The target is an SH3b domain-containing protein from Aeromonas, possibly a single domain of it.

Target sequence: MRVLLALLSFFAVAVSADEKPQVPYYDWGRCPFEGCTYQQWTTKQEVVARAEPSLAANILFKVPRGQHVEGLTGVVIVEQPGIVKVLKPVTLGYNDKSEGPLLKLKAGEQLYTLASLGEGAMQFWYKGKTYTLDYDYERNQIKYVATPKSQWWVKIRDKQGREGWVAEAKNFAHMDRFE

Starting minibinder: SQREIVQKYLGGDDPDRQAKAGIALHRIRRFLRERDIELSDEQFERLVKFRVEKTREWRARMRELGIEDPDELARLHAPAANEMLEEFVERYVL

Folding the sequences together gives this model.
Amino acid sequence: MRVLLALLSFFAVAVSADEKPQVPYYDWGRCPFEGCTYQQWTTKQEVVARAEPSLAANILFKVPRGQHVEGLTGVVIVEQPGIVKVLKPVTLGYNDKSEGPLLKLKAGEQLYTLASLGEGAMQFWYKGKTYTLDYDYERNQIKYVATPKSQWWVKIRDKQGREGWVAEAKNFAHMDRFE
Amino acid sequence: SQREIVQKYLGGDDPDRQAKAGIALHRIRRFLRERDIELSDEQFERLVKFRVEKTREWRARMRELGIEDPDELARLHAPAANEMLEEFVERYVL
Repeated sequence: MRVLLALLSFFAVAVSADEKPQVPYYDWGRCPFEGCTYQQWTTKQEVVARAEPSLAANILFKVPRGQHVEGLTGVVIVEQPGIVKVLKPVTLGYNDKSEGPLLKLKAGEQLYTLASLGEGAMQFWYKGKTYTLDYDYERNQIKYVATPKSQWWVKIRDKQGREGWVAEAKNFAHMDRFE
Repeated sequence: SQREIVQKYLGGDDPDRQAKAGIALHRIRRFLRERDIELSDEQFERLVKFRVEKTREWRARMRELGIEDPDELARLHAPAANEMLEEFVERYVL
């Protein structure tokens, strides 16, 4: 009798957790716009490099304005997912192998958006899995209700070979391979 | 294969670039499917190279117009990319 009650408790928690992504959601390696590329960048102003992608992390070094650095990698930390509502029946969503559409959705369903992939494509969470949504701004089957709240941290290496994490990646020029 | 072609011109060593190449593949395939167009691998490679070249030209025009904000560029590029595909089909397929 007592074991049965404990199992039901764990089962209820597991079901509840699958509808929404757990936050903060860490999207390691993401470069969140179309031409975004981890390559040689130039500082547009002084940047502060830290041991971890966190404001609480120790400062390791600073890079003055106008210096070349290597953009090594990054992370998009999603603190609050965005919301897309399904207005009409629609098929959408593809996996990381470009296979799809994988999902048949009914009016009234919700998707939880995560990091942008650029060019209007974004990652979303649906029932415990992640998929890619390609933006079609003319599509009337879905409605973008809320945008995600997130931070983009980048890991850089300066010309002395020091490595660290920088908040506010907008402080760099030449991040776009198409510029 | 088409996947190999997009990875060659749009991909890279890192997972994010590989994912972006996959997105481009999905969008190009959808564009072609909706129009009942089939391309040989050679034609498909020409399309991908054309899109890369046109994107660079488009970026140069955006710089001339003073449009440099990444979010604005992303919004403007989606319809521009579709026009690049339409131009390719008009010039080299039909």

All structures and binding outcomes here come from computed models, not from measurements.

## Variant 1: K20→R

Incorporating K20→R in the binder's second helix is predicted to reduce affinity sharply. K20 hydrogen-bonds to the backbone of target C31 and lies against E34. Arginine keeps that bond and reaches target L117, but leaves E34. Binder D16 and P70 also lose their packing against target C31 and F33. The charge is unchanged, so the bulkier tip may fit this loop poorly.

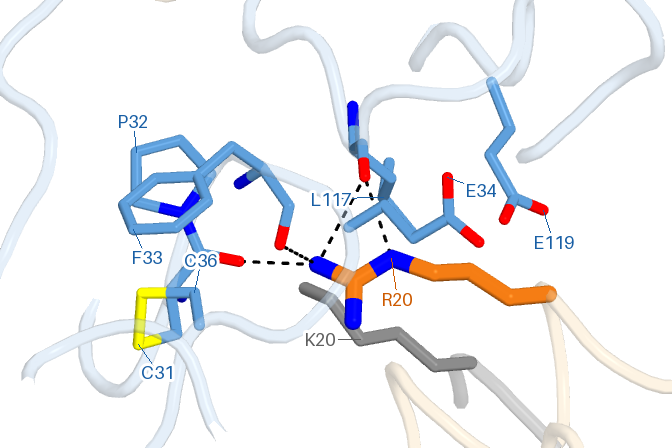
K20→R near target C31, E34 and L117, with the old side chain gray, the new one orange and target residues blue. Dashes in these pictures mark polar contacts in a single prediction; the description keeps to bonds found in a majority of the models.

## Variant 2: K20→F

As a result of K20→F, predicted affinity decreases. The ring touches target E34 and A121, but the hydrogen bond to C31 disappears and the binder settles into a different position. Lysine's slim, charged side chain seems to suit this acidic site better, and K20 stays.

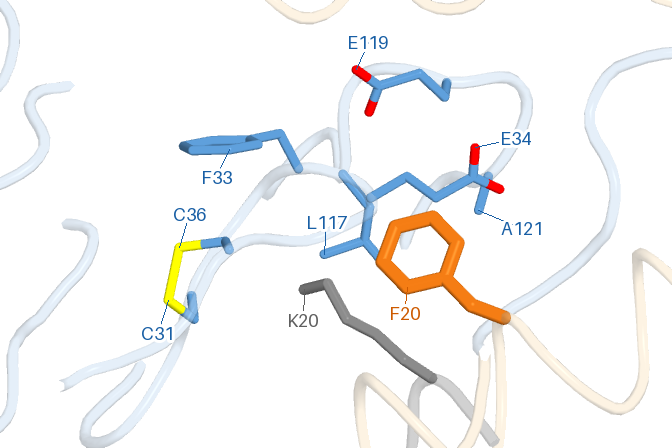
K20→F with target C31, E34 and A121.

## Variant 3: D16→G and K20→R

The helix 2 pair D16→G and K20→R greatly weakens modelled binding. Binder D16 forms a salt bridge with target R30 and a hydrogen bond to the C31 backbone, whereas glycine only grazes R30. R20 now pairs with target E34 and E119 but lacks the bond to C31. Since K20→R is very costly alone, the cost of removing D16 remains unclear.

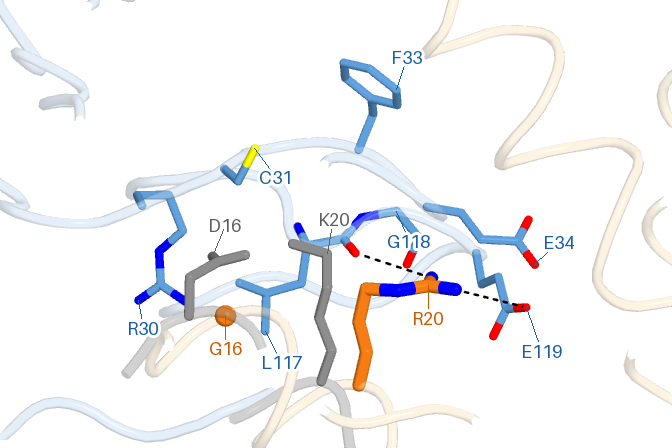
D16→G and K20→R with target R30, C31, E34 and E119.

## Variant 4: I23→R

Incorporating I23→R in helix 2 is expected to boost affinity. Isoleucine rests against target A121 and T132. Arginine instead lies along Y94 and L117 and hydrogen-bonds to the L117 backbone. Elsewhere, binder R30 gains a salt bridge to target E138, and binder N82 a hydrogen bond to D136. The longer reach and added polar contacts apparently outweigh the like charge of nearby target R30. This variant becomes the parent.

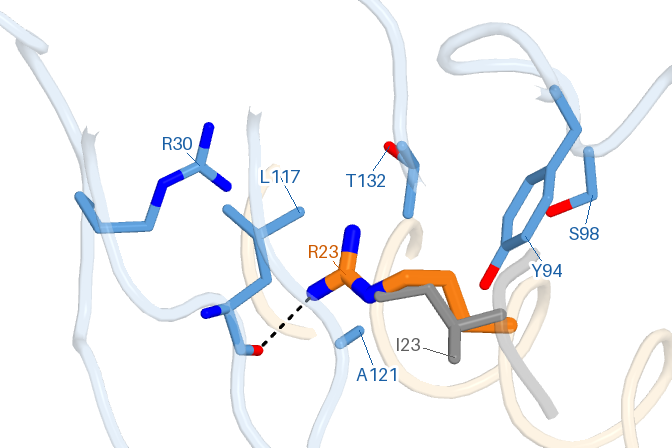
I23→R with target R30, Y94, L117, A121 and T132.

## Variant 5: A78→Y

As a result of A78→Y in helix 4, computed affinity falls. Alanine touches target D136, and tyrosine extends that contact to D134 and Y137. However, the salt bridges from binder R27 to D136 and from binder R30 to E138 are lost. The ring may crowd this acidic stretch, so covering more surface need not help.

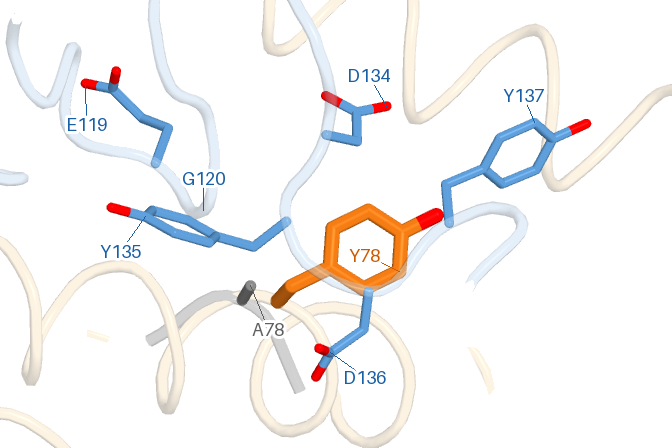
A78→Y with target D134, D136 and Y137.

## Variant 6: H26→R and H77→F

Together, H26→R in helix 2 and H77→F in helix 4 leave predicted binding about as it is. H26 sits against target Y94 and S98, while arginine hydrogen-bonds to Y94 and forms a salt bridge with E99. F77 touches target E34 and E119, as histidine does. Binder R27 loses its bridge to D136, so gains and losses may cancel. Neither mutation is kept.

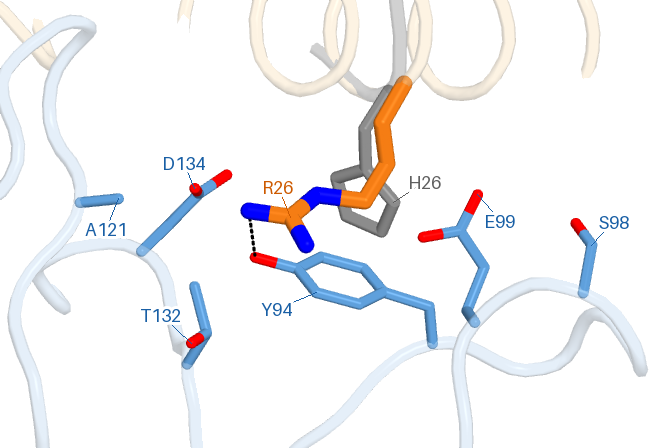
H26→R with target Y94, S98 and E99.

## Variant 7: R27→G

Incorporating R27→G in helix 2 is predicted to lower affinity. In the parent, R27 forms salt bridges with target E119 and D136. Glycine makes no lasting contact, and binder R30 and A78 also lose contacts in the region around D136. A positive charge between these acidic residues probably helps hold the helix against the target.

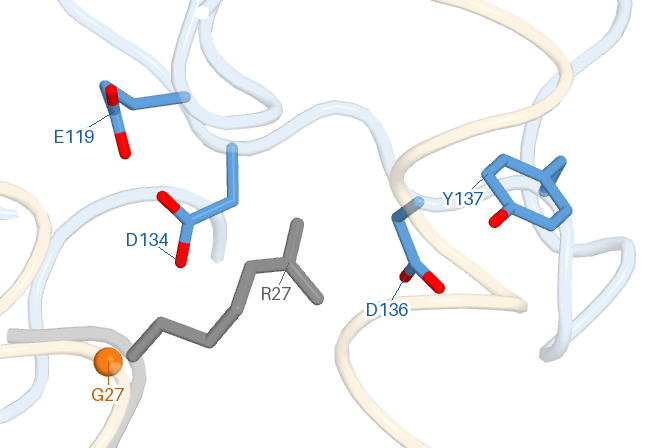
R27→G with target E119 and D136.

## Variant 8: H26→S

As a result of H26→S, modelled affinity drops. Serine still touches target Y94 and adds a hydrogen bond to D96, but gives up S98. Binder R30 also loses its bridge to E138. Given that arginine is tolerated here alongside H77→F, the position may need a larger side chain to cover Y94.

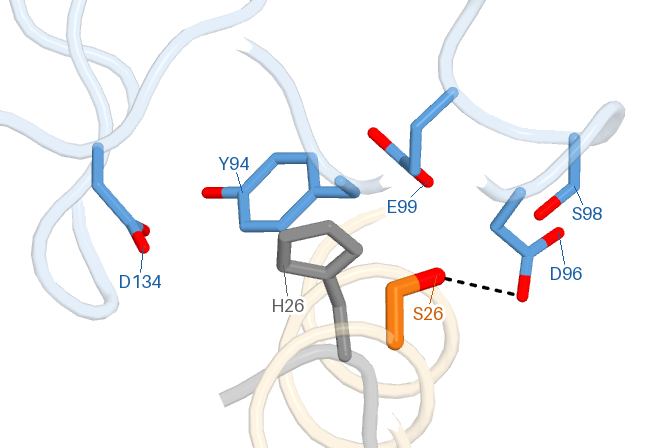
H26→S with target Y94, D96 and S98.

## Variant 9: A74→K

The helix 4 mutation A74→K weakens predicted binding. A74 sits close enough to target G120 for their backbones to hydrogen-bond. Lysine contacts S116 and G118 instead, and binder N82 loses its bond to D136. A long side chain may prevent the helix from nestling against this glycine-rich loop.

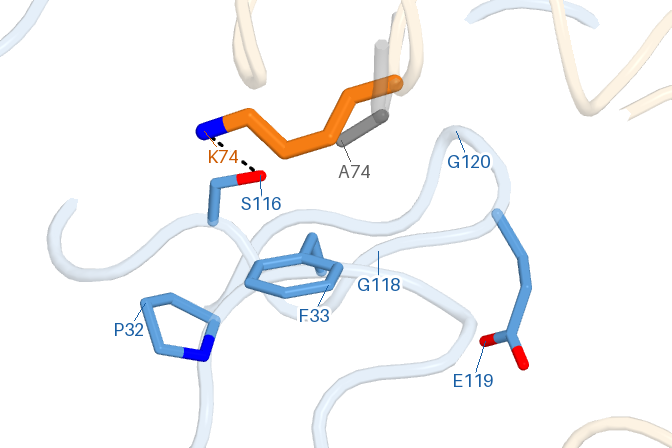
A74→K with target S116, G118 and G120.

## Variant 10: R51→N and A78→K

Incorporating R51→N and A78→K is expected to reduce affinity. From helix 3, binder R51 forms salt bridges with target E34 and E119, which the short, neutral asparagine cannot replace. K78 trades contact with D136 for packing and a backbone hydrogen bond at Y135. Binder R27 and R30 lose their bridges to D136 and E138. Either mutation could be responsible.

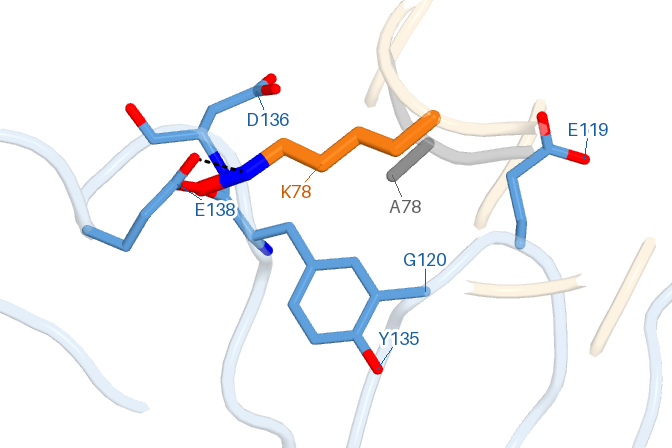
A78→K with target Y135, D136 and E138.

## Variant 11: R17→N and A78→D

As a result of R17→N and A78→D, computed affinity decreases. Binder R17, in helix 2, hydrogen-bonds to the backbones of target E34 and C36, but lies near the like-charged R177. Asparagine keeps the C36 bond and gains one to R177. Meanwhile, D78 places a negative charge beside target D136, which loses its bridge to binder R27. Repulsion there is plausible, though the pair does not isolate it.

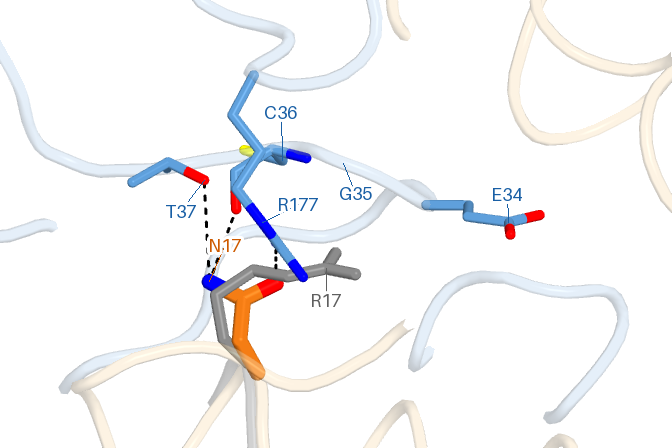
R17→N with target E34, C36 and R177.

## Variant 12: R27→E

The charge reversal R27→E greatly weakens predicted binding. The bridges to target E119 and D136 vanish, and glutamate only brushes E119. Binder R23 also moves, giving up its bond to the L117 backbone and pairing with D134. The loss exceeds that with glycine, which suggests that repulsion adds to the cost of the missing bridges.

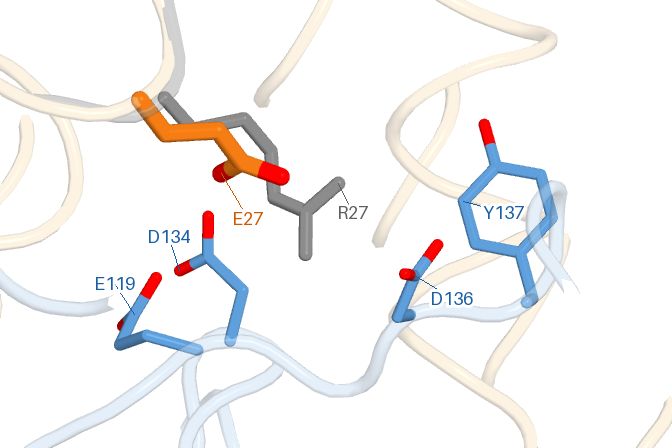
R27→E with target E119, D134 and D136.

## Variant 13: N82→Q

Incorporating N82→Q in helix 4 is predicted to reduce affinity. Asparagine hydrogen-bonds to target D136, whereas glutamine finds no stable partner on the target. Both carry an amide, so the extra methylene probably puts that group out of position.

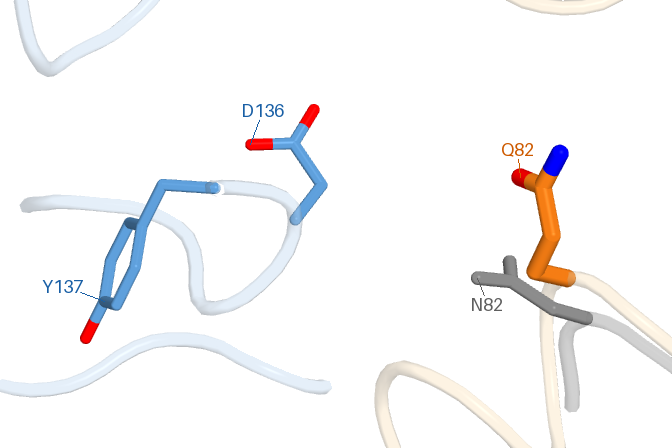
N82→Q with target D136 and Y137.

## Variant 14: A74→T and H77→Y

As a result of A74→T and H77→Y, modelled affinity increases. In place of alanine's backbone bond to target G120, threonine fits against S116, G118, G120, A121 and Y135. Y77 keeps histidine's partners, target E34 and E119, and binder A78 gains contact with Y135. Compact threonine may fill a space that suits lysine poorly, but neither mutation is tested alone, so the gain belongs to the pair. Both join R23 in the new parent.

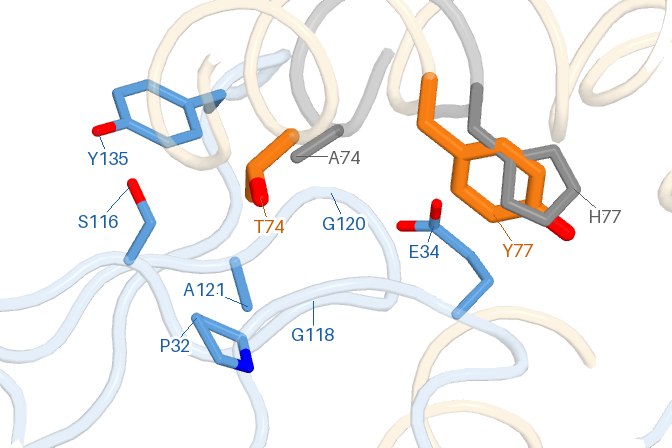
A74→T and H77→Y with target E34, S116, G118, G120, A121 and Y135.

## Variant 15: R17→M

The helix 2 mutation R17→M leaves predicted binding essentially unchanged. Methionine touches target T37, giving up the backbone bonds to E34 and C36 but also removing the positive charge near R177. These effects may offset each other, helped by a new salt bridge from binder R63 to target E179. The parent keeps R17.

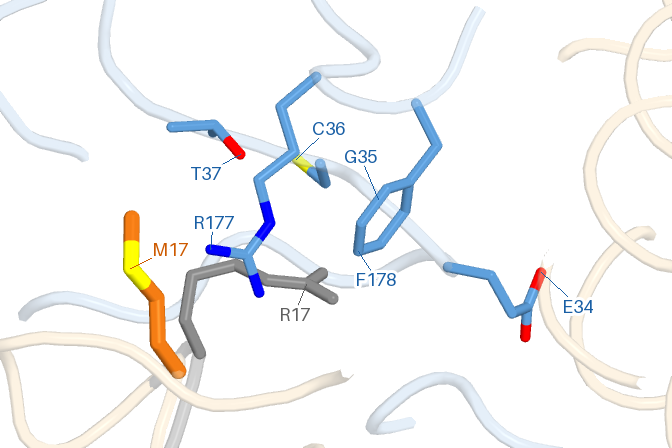
R17→M with target E34, C36, T37 and R177.

## Variant 16: A78→K

Incorporating A78→K on its own is expected to lower affinity. Alanine now nestles against target G120, Y135 and D136. Lysine leaves G120 and forms salt bridges with D134 and D136, while binder R27 loses D136 and pairs with E119. Every variant that enlarges position 78 breaks the R27 bridge to D136, so extra bulk probably disrupts an existing pairing whatever its charge. A78 stays.

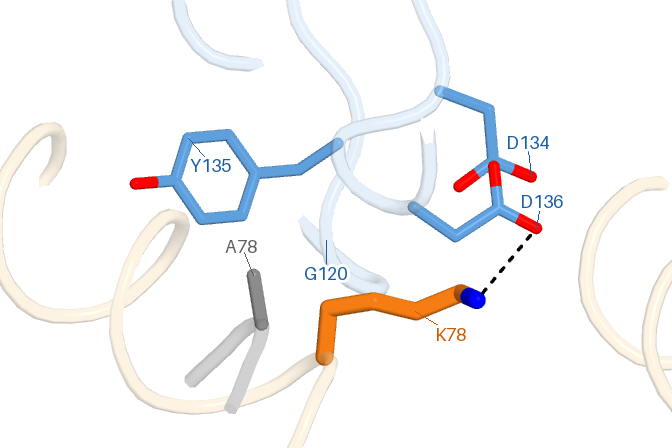
A78→K with target G120, D134, Y135 and D136.

## The resulting design

The best design overall is variant 14, carrying I23→R, A74→T and H77→Y. It is predicted to bind far better than the starting design, and its interface is modelled with confidence.

Final sequence: SQREIVQKYLGGDDPDRQAKAGRALHRIRRFLRERDIELSDEQFERLVKFRVEKTREWRARMRELGIEDPDELTRLYAPAANEMLEEFVERYVL

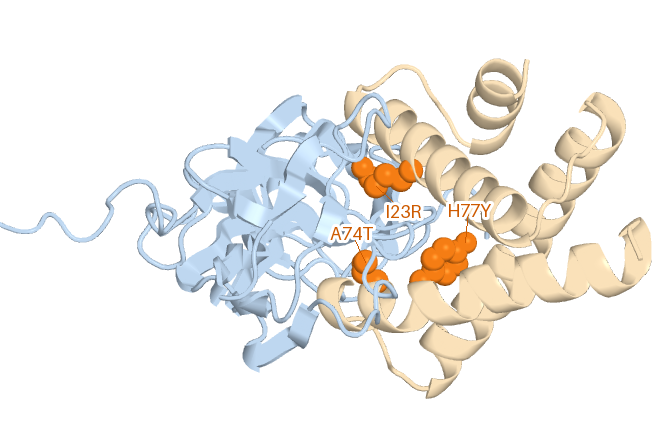
The final complex, with the target pale blue, the binder pale orange and side chains that differ from the start as orange spheres.

## What this target wants

The predictions favor positive side chains facing the target's acidic E34, E119, D134 and D136. In helix 2, that means lysine specifically at position 20, bonded to the target's C31 backbone, and arginine at 27. Arginine is also favored at 23, where it reaches target Y94 and L117. Binder R30, R51 and D16 supply further salt bridges, and binder L10, V52 and R56 surround target F178, though none is tested alone. Position 17 accepts methionine, while 26 seems to need more than a small side chain.

In helix 4, the models favor a close fit: threonine at 74 together with tyrosine at 77, alanine at 78, and asparagine at 82 to bond with target D136. They disfavor arginine or phenylalanine at 20, removing or reversing the charge at 27, lysine at 74, the larger residues tried at 78, and lengthening 82. New contacts are unlikely to raise predicted affinity when they displace those already holding the acidic patch.